Mutating a minibinder against a SWIM-type domain protein

The target is a SWIM-type domain-containing protein from the archaeon Vulcanisaeta, and the sequence used here may be just one domain of it. Its binding site spans a group of helices with exposed hydrophobic side chains and a neighboring set of strands, where charged and nonpolar residues sit side by side.

The target sequence is: MTEELTSQLSKKLKEWLLELASRLNWRIDKVLDSYRLAQHSVIIDVRDSGDSISGIRLKVPSETRDDILYYVSVGPYGAKCTCEASVIRGSVCKHIVAGLIMWNMLSVIKYGKWLDLSELTWLKPLQDDKSE

The starting design, a 72-residue minibinder with three helices, is: RALLLAMMLIAILFLRNVSLKGFGKGDWDNFDGAEKVEKSFSPKQKRILRRLNRALRIIMSVLEEEMFNNSQ

The predicted pose of the binder on its target:
């Protein structure tokens, strides 16, 4: 019973992460880096509409500087991070993706709902992938 | 085996204690507000939030191991 739940959730999570990678035009390894960042992140705000998790805010650790944390907000209307990629270029950085992954986890855990990535209009590839 | 289900139930319980009602469009944009929200929690709420974050880490670790079949 519990092994079946674990297997079902992990399979669905893998499928969701693959869809996320496709929408970002990222390799799956990069999405998995964000998944691991999410595991080390600290949720500091959760917004709950009563039938869905409507957004979260979290602190995401820097991979290169142990004492630096980035503040991330993700929700249906947009996403922001305090890192340079987000502040300067407006890009969807790996820290925002970590927040998105965590938001999805909460949605699944509390409401059994997987976030529909097609509804997030701010979710798009980074500009520096040579798309001129 | 039962760890995933137990952690999920614990996470749900903690979520009921720290969740705020939904985002207005402007609320998600205010990074200073995020820090202020964290600072406004009582010591009890902060402990509950820490426990929620620990439960989430365990859940995500279990699911990651299952995705890659790396358990021994």
């Amino acid at each position: 019973m519990t092994e079946e739940l674990t297997s079902q959730l992990s399979k669905k999570l893998k499928e969701w992460l693959l869809e996320l990678a496709s929408r970002l035009n990222w390799r799956i390894d990069k999405v998995l880096d964000s998944y691991r960042l999410a595991q080390h992140s600290v949720i500091i705000d959760v917004r709950d509409s009563g039938d869905s998790i409507s957004g979260i805010r979290l602190k995401v650790p820097s991979e290169t500087r142990d004492d630096i944390l980035y503040y991330v907000s993700v929700g249906p209307y947009g996403a922001k991070c305090t890192c340079e990629a987000s502040v300067i270029r407006g890009s969807v950085c790996k820290h925002i993706v970590a927040g998105l992954i965590m938001w999805n986890m909460l949605s699944v855990i509390k409401y059994g709902k997987w976030l529909d990535l097609s509804e997030l209009t701010w979710l798009k590839p980074l500009q520096d992938d040579k798309s001129e | 085996r039962a760890l995933l289900l137990a952690m999920m139930l614990i996470a749900i319980l903690f979520l009921r204690n720290v969740s705020l009602k939904g985002f207005g469009k402007g609320d998600w944009d205010n990074f200073d507000g995020a820090e202020k929200v964290e600072k406004s929690f009582s010591p009890k709420q902060k402990r509950i939030l820490r426990r929620l974050n620990r439960a989430l880490r365990i859940i995500m670790s279990v699911l990651e191991e299952e995705m890659f079949n790396n358990s021994q």

Every structure and every effect on binding described here is computed, not measured. Each mutant is built on the best design so far, called the template, and compared with it.

How should L5→F/L20→R rank against the starting design? Level with it, by prediction. In the binder's first helix, position 5 only grazes the target as either leucine or phenylalanine. Loop residue 20 makes backbone-to-backbone hydrogen bonds with target V46 and D48 and rests against target R47, and arginine preserves all of this. A contact made largely through the backbone probably cares little which side chain is attached. Neither mutation is kept.

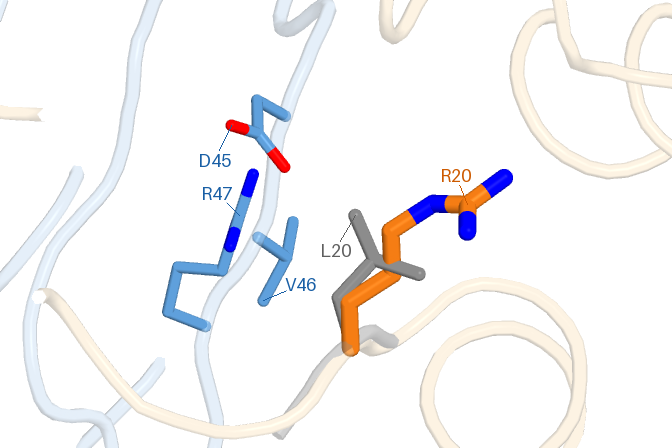
Binder L20→R with target D45, V46 and R47, showing the old side chain in gray, the new one in orange and the target's residues in blue. The close-ups each come from a single predicted structure, whose polar contacts are dashed; some don't hold up in repeat predictions, and the text doesn't count them.

Is F31→W/R57→Y a help, a hindrance, or neither? Neither, as far as predicted binding goes. In the second helix, tryptophan covers much the same patch as phenylalanine, keeping target Y71, K80, C81 and T82 while losing V72. In the third helix, binder R57 hydrogen-bonds to target H40 and the backbone of Q39, whereas tyrosine lies against both and bonds to Q39 through its own backbone. These look like roughly even trades, and the template stands.

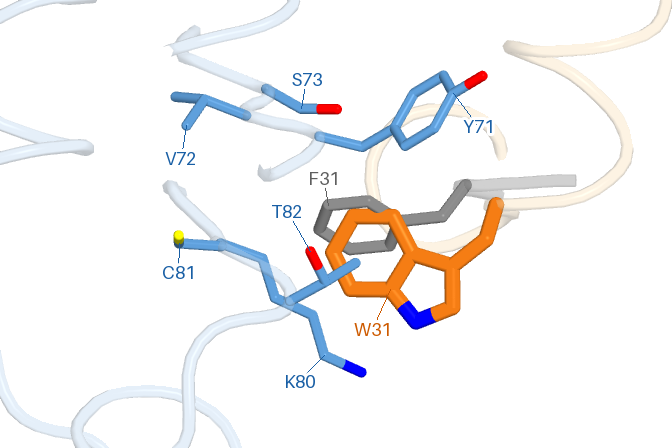
Binder F31→W with target Y71, V72, S73, K80, C81 and T82.

Would V37→R tighten or loosen the grip on the target? Neither is expected. This second-helix valine sits against target D45, and arginine turns the contact into a salt bridge. Binder E38 also gains a hydrogen bond to target Y71. Charged groups must shed some water to pair up, which may be why the new bridge brings no clear benefit. Valine stays.

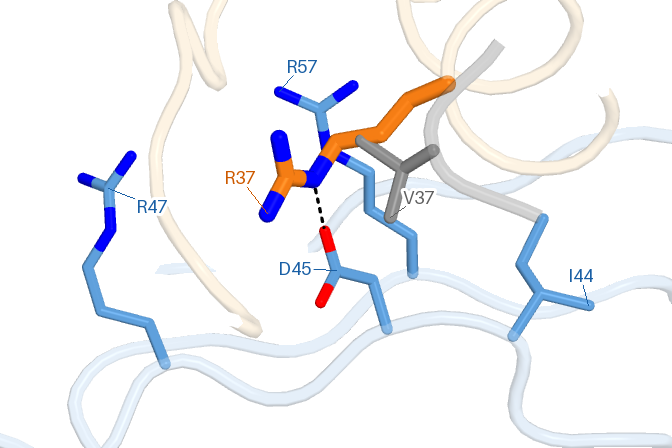
Binder V37→R with target I44, D45, R47 and R57.

Where does G33→W/F68→L rank against the template? About level in computed binding. Glycine 33, in the second helix, hardly reaches target R57, while tryptophan lies against it. Near the end of the third helix, F68 contacts target L32, but leucine lets go and only brushes target R36. A gain and a loss may cancel, or both may be unimportant. The pair is left behind.

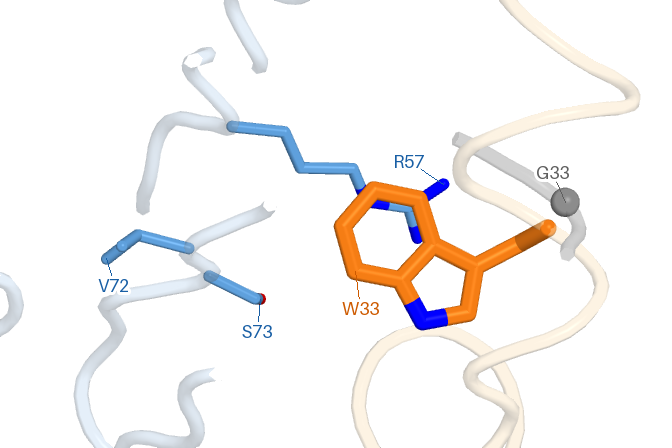
Binder G33→W with target R57, V72 and S73.

What is the verdict on E38→D/E66→D? A help to predicted binding. Each mutation keeps a negative charge and shortens the side chain by one carbon. In the second helix, D38 retains the contact with target I44 and the salt bridge with K59, and adds packing and a hydrogen bond with Y71. In the third helix, D66 stays against target T6 and S10, leaves S7, and gains a hydrogen bond to S10.

The first helix adjusts too: binder L5 meets target T2 and E3, and binder M8 leaves target L9 and I109 to replace binder L4 against T6. The shorter acids plausibly sit at a better distance for hydrogen bonding, though neither can be credited alone. This mutant becomes the template.

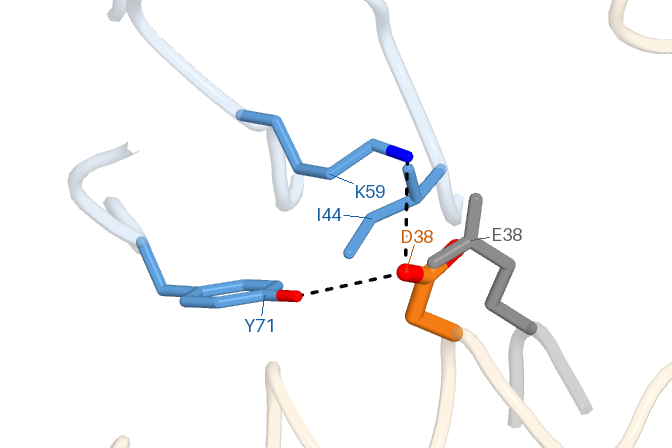
Binder E38→D with target I44, K59 and Y71.

Does I12→E make the hold tighter or looser? Much looser, the prediction says. Isoleucine 12, in the first helix, makes a hydrophobic contact with target I109. Glutamate lies against target K110 instead, and binder L15 also loses I109 while binder M8 loses target T6. The likely lesson is that this spot needs a nonpolar partner, and a nearby lysine does not make an acid a good substitute. Isoleucine is retained.

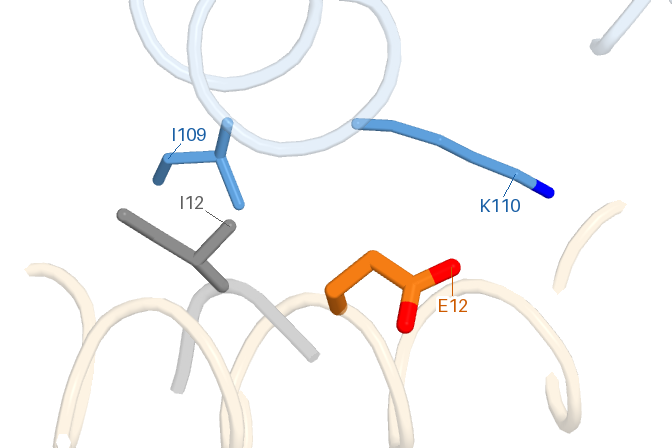
Binder I12→E with target I109 and K110, the old binder overlaid on the new pose.

How does I59→V compare with the template? The two are predicted to bind about equally well. This third-helix residue also touches target I109, and valine keeps the contact despite being one carbon smaller. Both side chains are branched and hydrophobic, which seems sufficient here. With nothing gained, the mutation is not adopted.

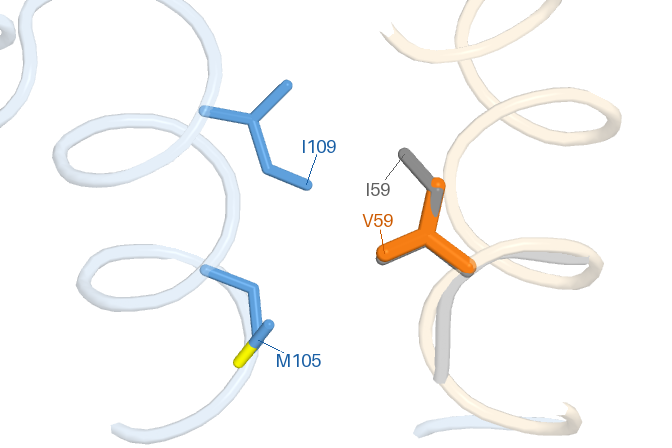
Binder I59→V with target M105 and I109.

Does F41→L help or hinder? It helps modelled binding. In the loop between the second and third helices, phenylalanine lies against target D45, while leucine only skims target I44. Nearby, binder L49 gains a contact with target I43 and binder L52 loses one with target L106. Removing a bulky ring from beside an acid may let the surroundings settle better, but the contacts give no clear explanation. L41 joins D38 and D66 in the template.

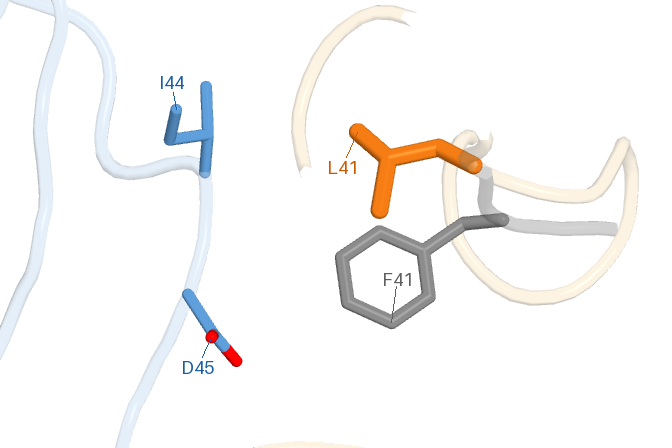
Binder F41→L with target I44 and D45.

Would M7→R strengthen or weaken the grip? Likely neither, going by the computation. Position 7 is in the first helix and has no lasting contact with the target as methionine or as arginine. The added charge presumably has nothing to engage or disturb, and the template is unchanged.

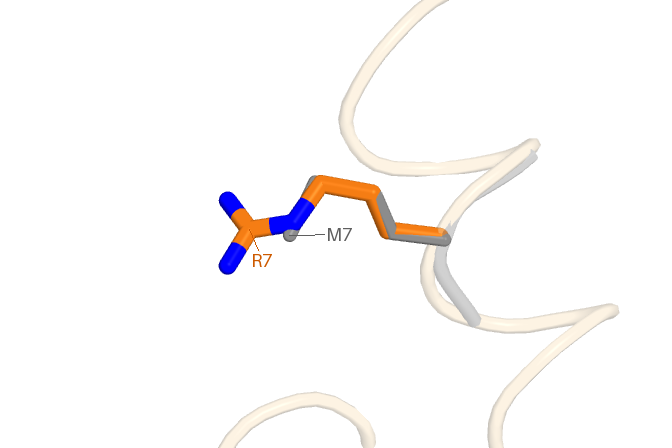
Binder M7→R, with no target residue close enough to be drawn.

Should E35→R/I59→V rank above or below the template? Far below, in predicted binding. Residue 35, in the second helix, rests against target Y71 before and after its charge is reversed. At position 59, the contact with target I109 fades to a light touch on M105 and I109.

The first helix also changes partners. Binder M8 moves from target T6 to L9, and binder L15 loses both its contact with target I109 and its backbone hydrogen bond to K110. Since I59→V alone is neutral on the previous template, suspicion falls on the arginine. Both mutations are dropped.

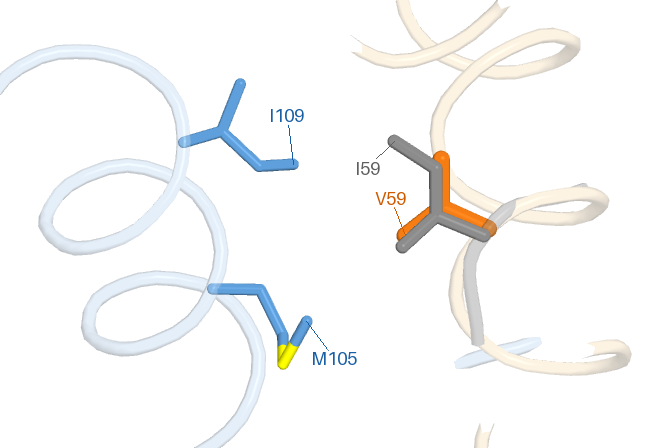
Binder I59→V with target M105 and I109.

Is E35→R on its own a help or a hindrance? A large hindrance, by prediction, so it needs no second mutation to do harm. Arginine still touches target Y71, but the binder's pose shifts, and again binder M8 loses target T6 and binder L15 loses target I109 and K110. The target's strands carry positive charges at R57, K59 and K80, so a reasonable inference is that they favor an acid here and repel an arginine. E35 stays.

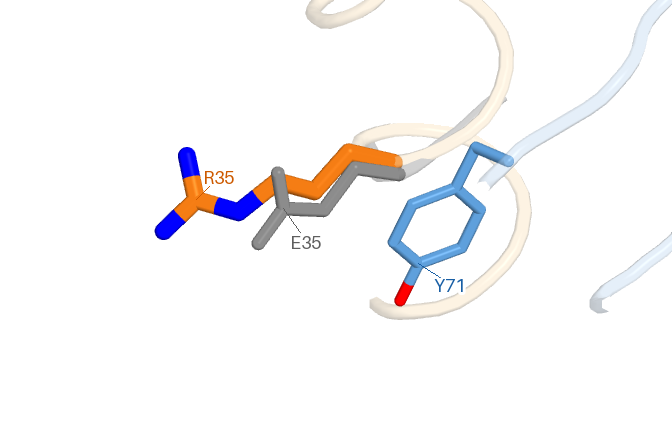
Binder E35→R with target Y71.

Would V37→A tighten or loosen the hold? It is predicted to loosen it greatly. Alanine still contacts target D45, as valine does, yet binder M8 and L15 lose the same contacts as in the previous mutant. The local contacts do not explain so large an effect. Given that arginine is tolerated here in the starting design, the position may need more bulk than alanine offers, rather than valine in particular. The template keeps V37.

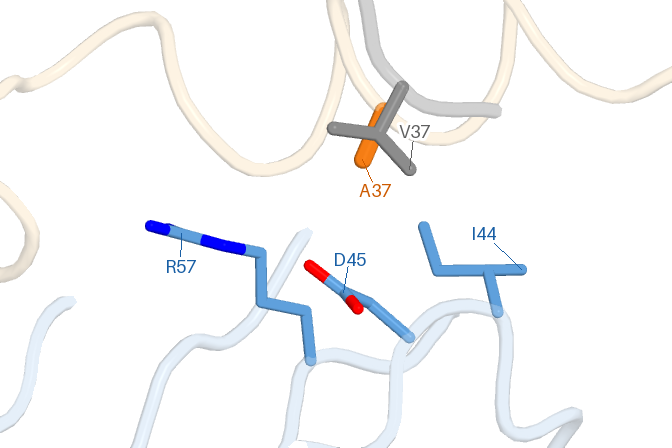
Binder V37→A with target I44, D45 and R57.

Where does E35→R/F68→I stand relative to the template? Far below it in computed binding. Residue 35 remains against target Y71, while isoleucine at 68 gives up target L32 and finds no stable partner. Binder M8 and L15 suffer the same losses again. Because E35→R alone produces a large drop, this says little about F68→I. Neither is carried forward.

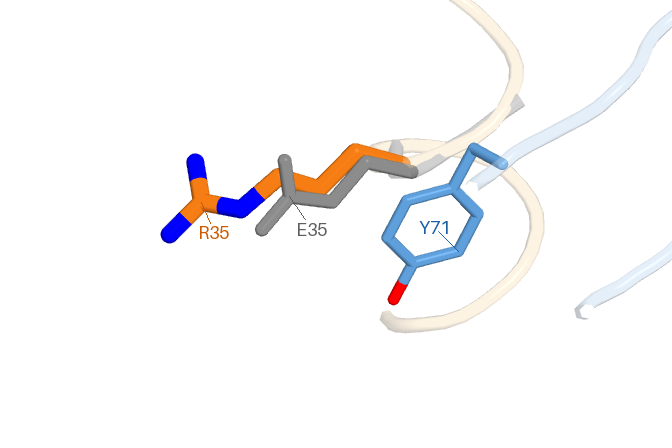
Binder E35→R with target Y71.

What is the verdict on N17→R? A large predicted hindrance. Asparagine 17, at the end of the first helix, only brushes target K110, and arginine makes no consistent contact at all. Binder L15 comes away from target I109 and K110, and binder M8 trades target T6 for L9 and I109. A positive charge next to binder R16 and near target K110 might unsettle this end of the helix, though that is conjecture. Asparagine is kept.

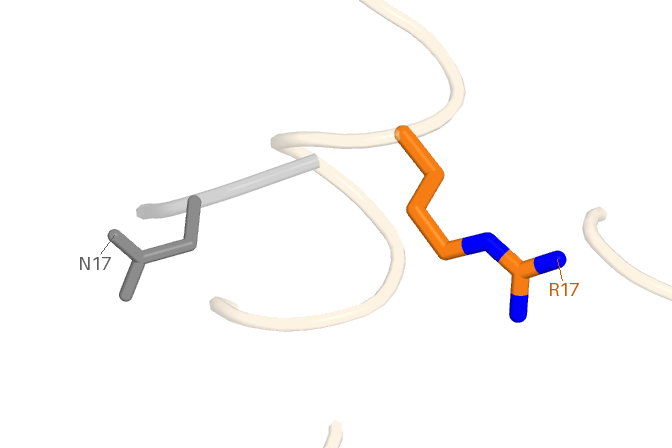
Binder N17→R, with the old binder overlaid on the new pose and no target residue close enough to be drawn.

Does M8→L/K25→N tighten or loosen the grip? Neither, according to the prediction. Leucine takes over methionine's contact with target T6, a conservative exchange of nonpolar side chains. Loop residue 25 only grazes target D45 as either lysine or asparagine, so the lost charge was probably contributing little. The template remains as it is.

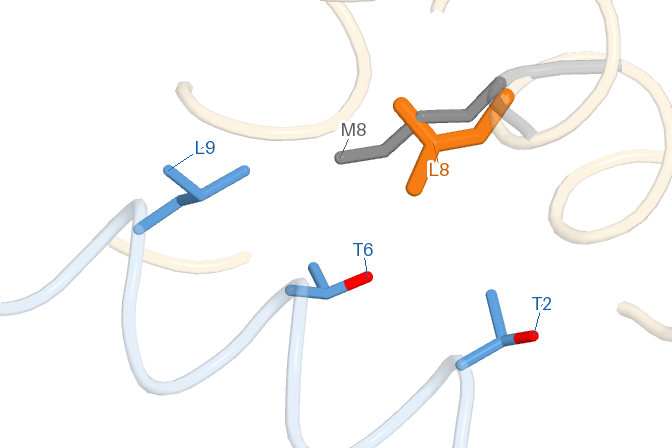
Binder M8→L with target T2, T6 and L9.

How should M7→R/D27→P rank against the template? Level with it in modelled binding. Position 7 again has no settled contact. In the loop after the first helix, the backbone of D27 hydrogen-bonds to target R57, while proline makes only glancing contact there. That bond appears dispensable, but the pair offers no advantage and is not kept.

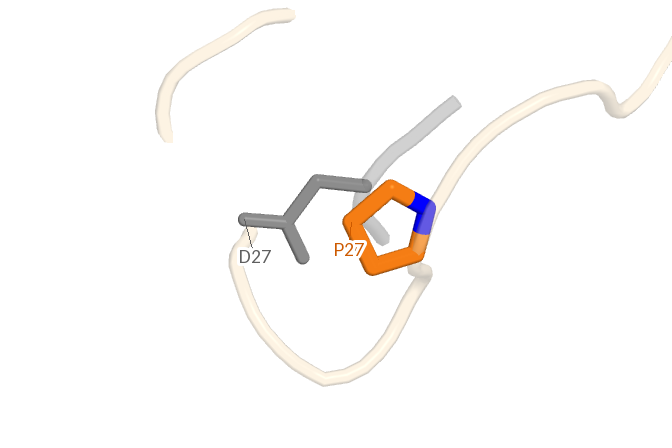
Binder D27→P, with no target residue close enough to be drawn.

The best design overall carries E38→D/F41→L/E66→D. It is predicted to bind far better than the starting design, and its interface is modelled with confidence.

Its sequence is: RALLLAMMLIAILFLRNVSLKGFGKGDWDNFDGAEKVDKSLSPKQKRILRRLNRALRIIMSVLEEDMFNNSQ

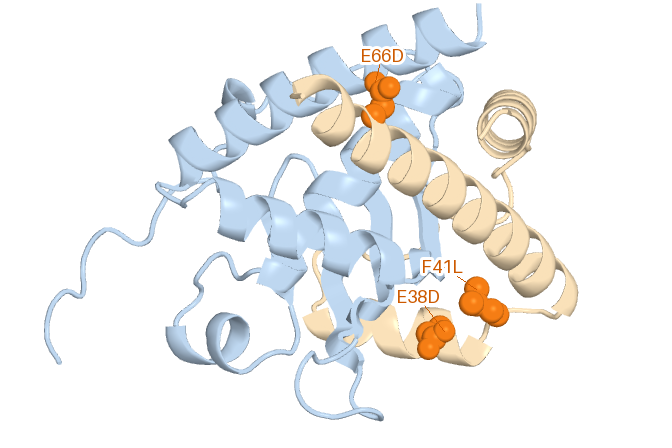
The whole final complex, with the target in pale blue, the binder in pale orange and the side chains changed by E38→D/F41→L/E66→D as orange spheres.

So what does this target want from a binder? Along its helices, the predictions favor a broad hydrophobic face. Binder I12, L15 and I59 gather around target I109, binder L56 and M60 cover target M102 and M105, and binder L63 and M67 lie against target S10 and L13. Several of these are never mutated, so their importance is inferred from the structure. Modest nonpolar swaps at binder positions 8 and 59 can be tolerated.

Along the target's strands, the predictions favor acids at binder positions 35 and 38, near target Y71 and K59, with something larger than alanine at 37 and leucine over phenylalanine at 41. Binder W28, L49 and N53 add further contacts there, though none is tested. Aspartates at binder 38 and 66, taken together, are preferred to glutamates, and form hydrogen bonds to target Y71 and S10.

The changes to avoid in the binder are glutamate at 12, arginine at 17 or 35, and alanine at 37. Each brings a large predicted loss, accompanied by binder M8 leaving target T6 and binder L15 leaving target I109, even when the mutation is in another helix. The predictions favor designs that keep the first helix seated there while matching the charges on the target's strands.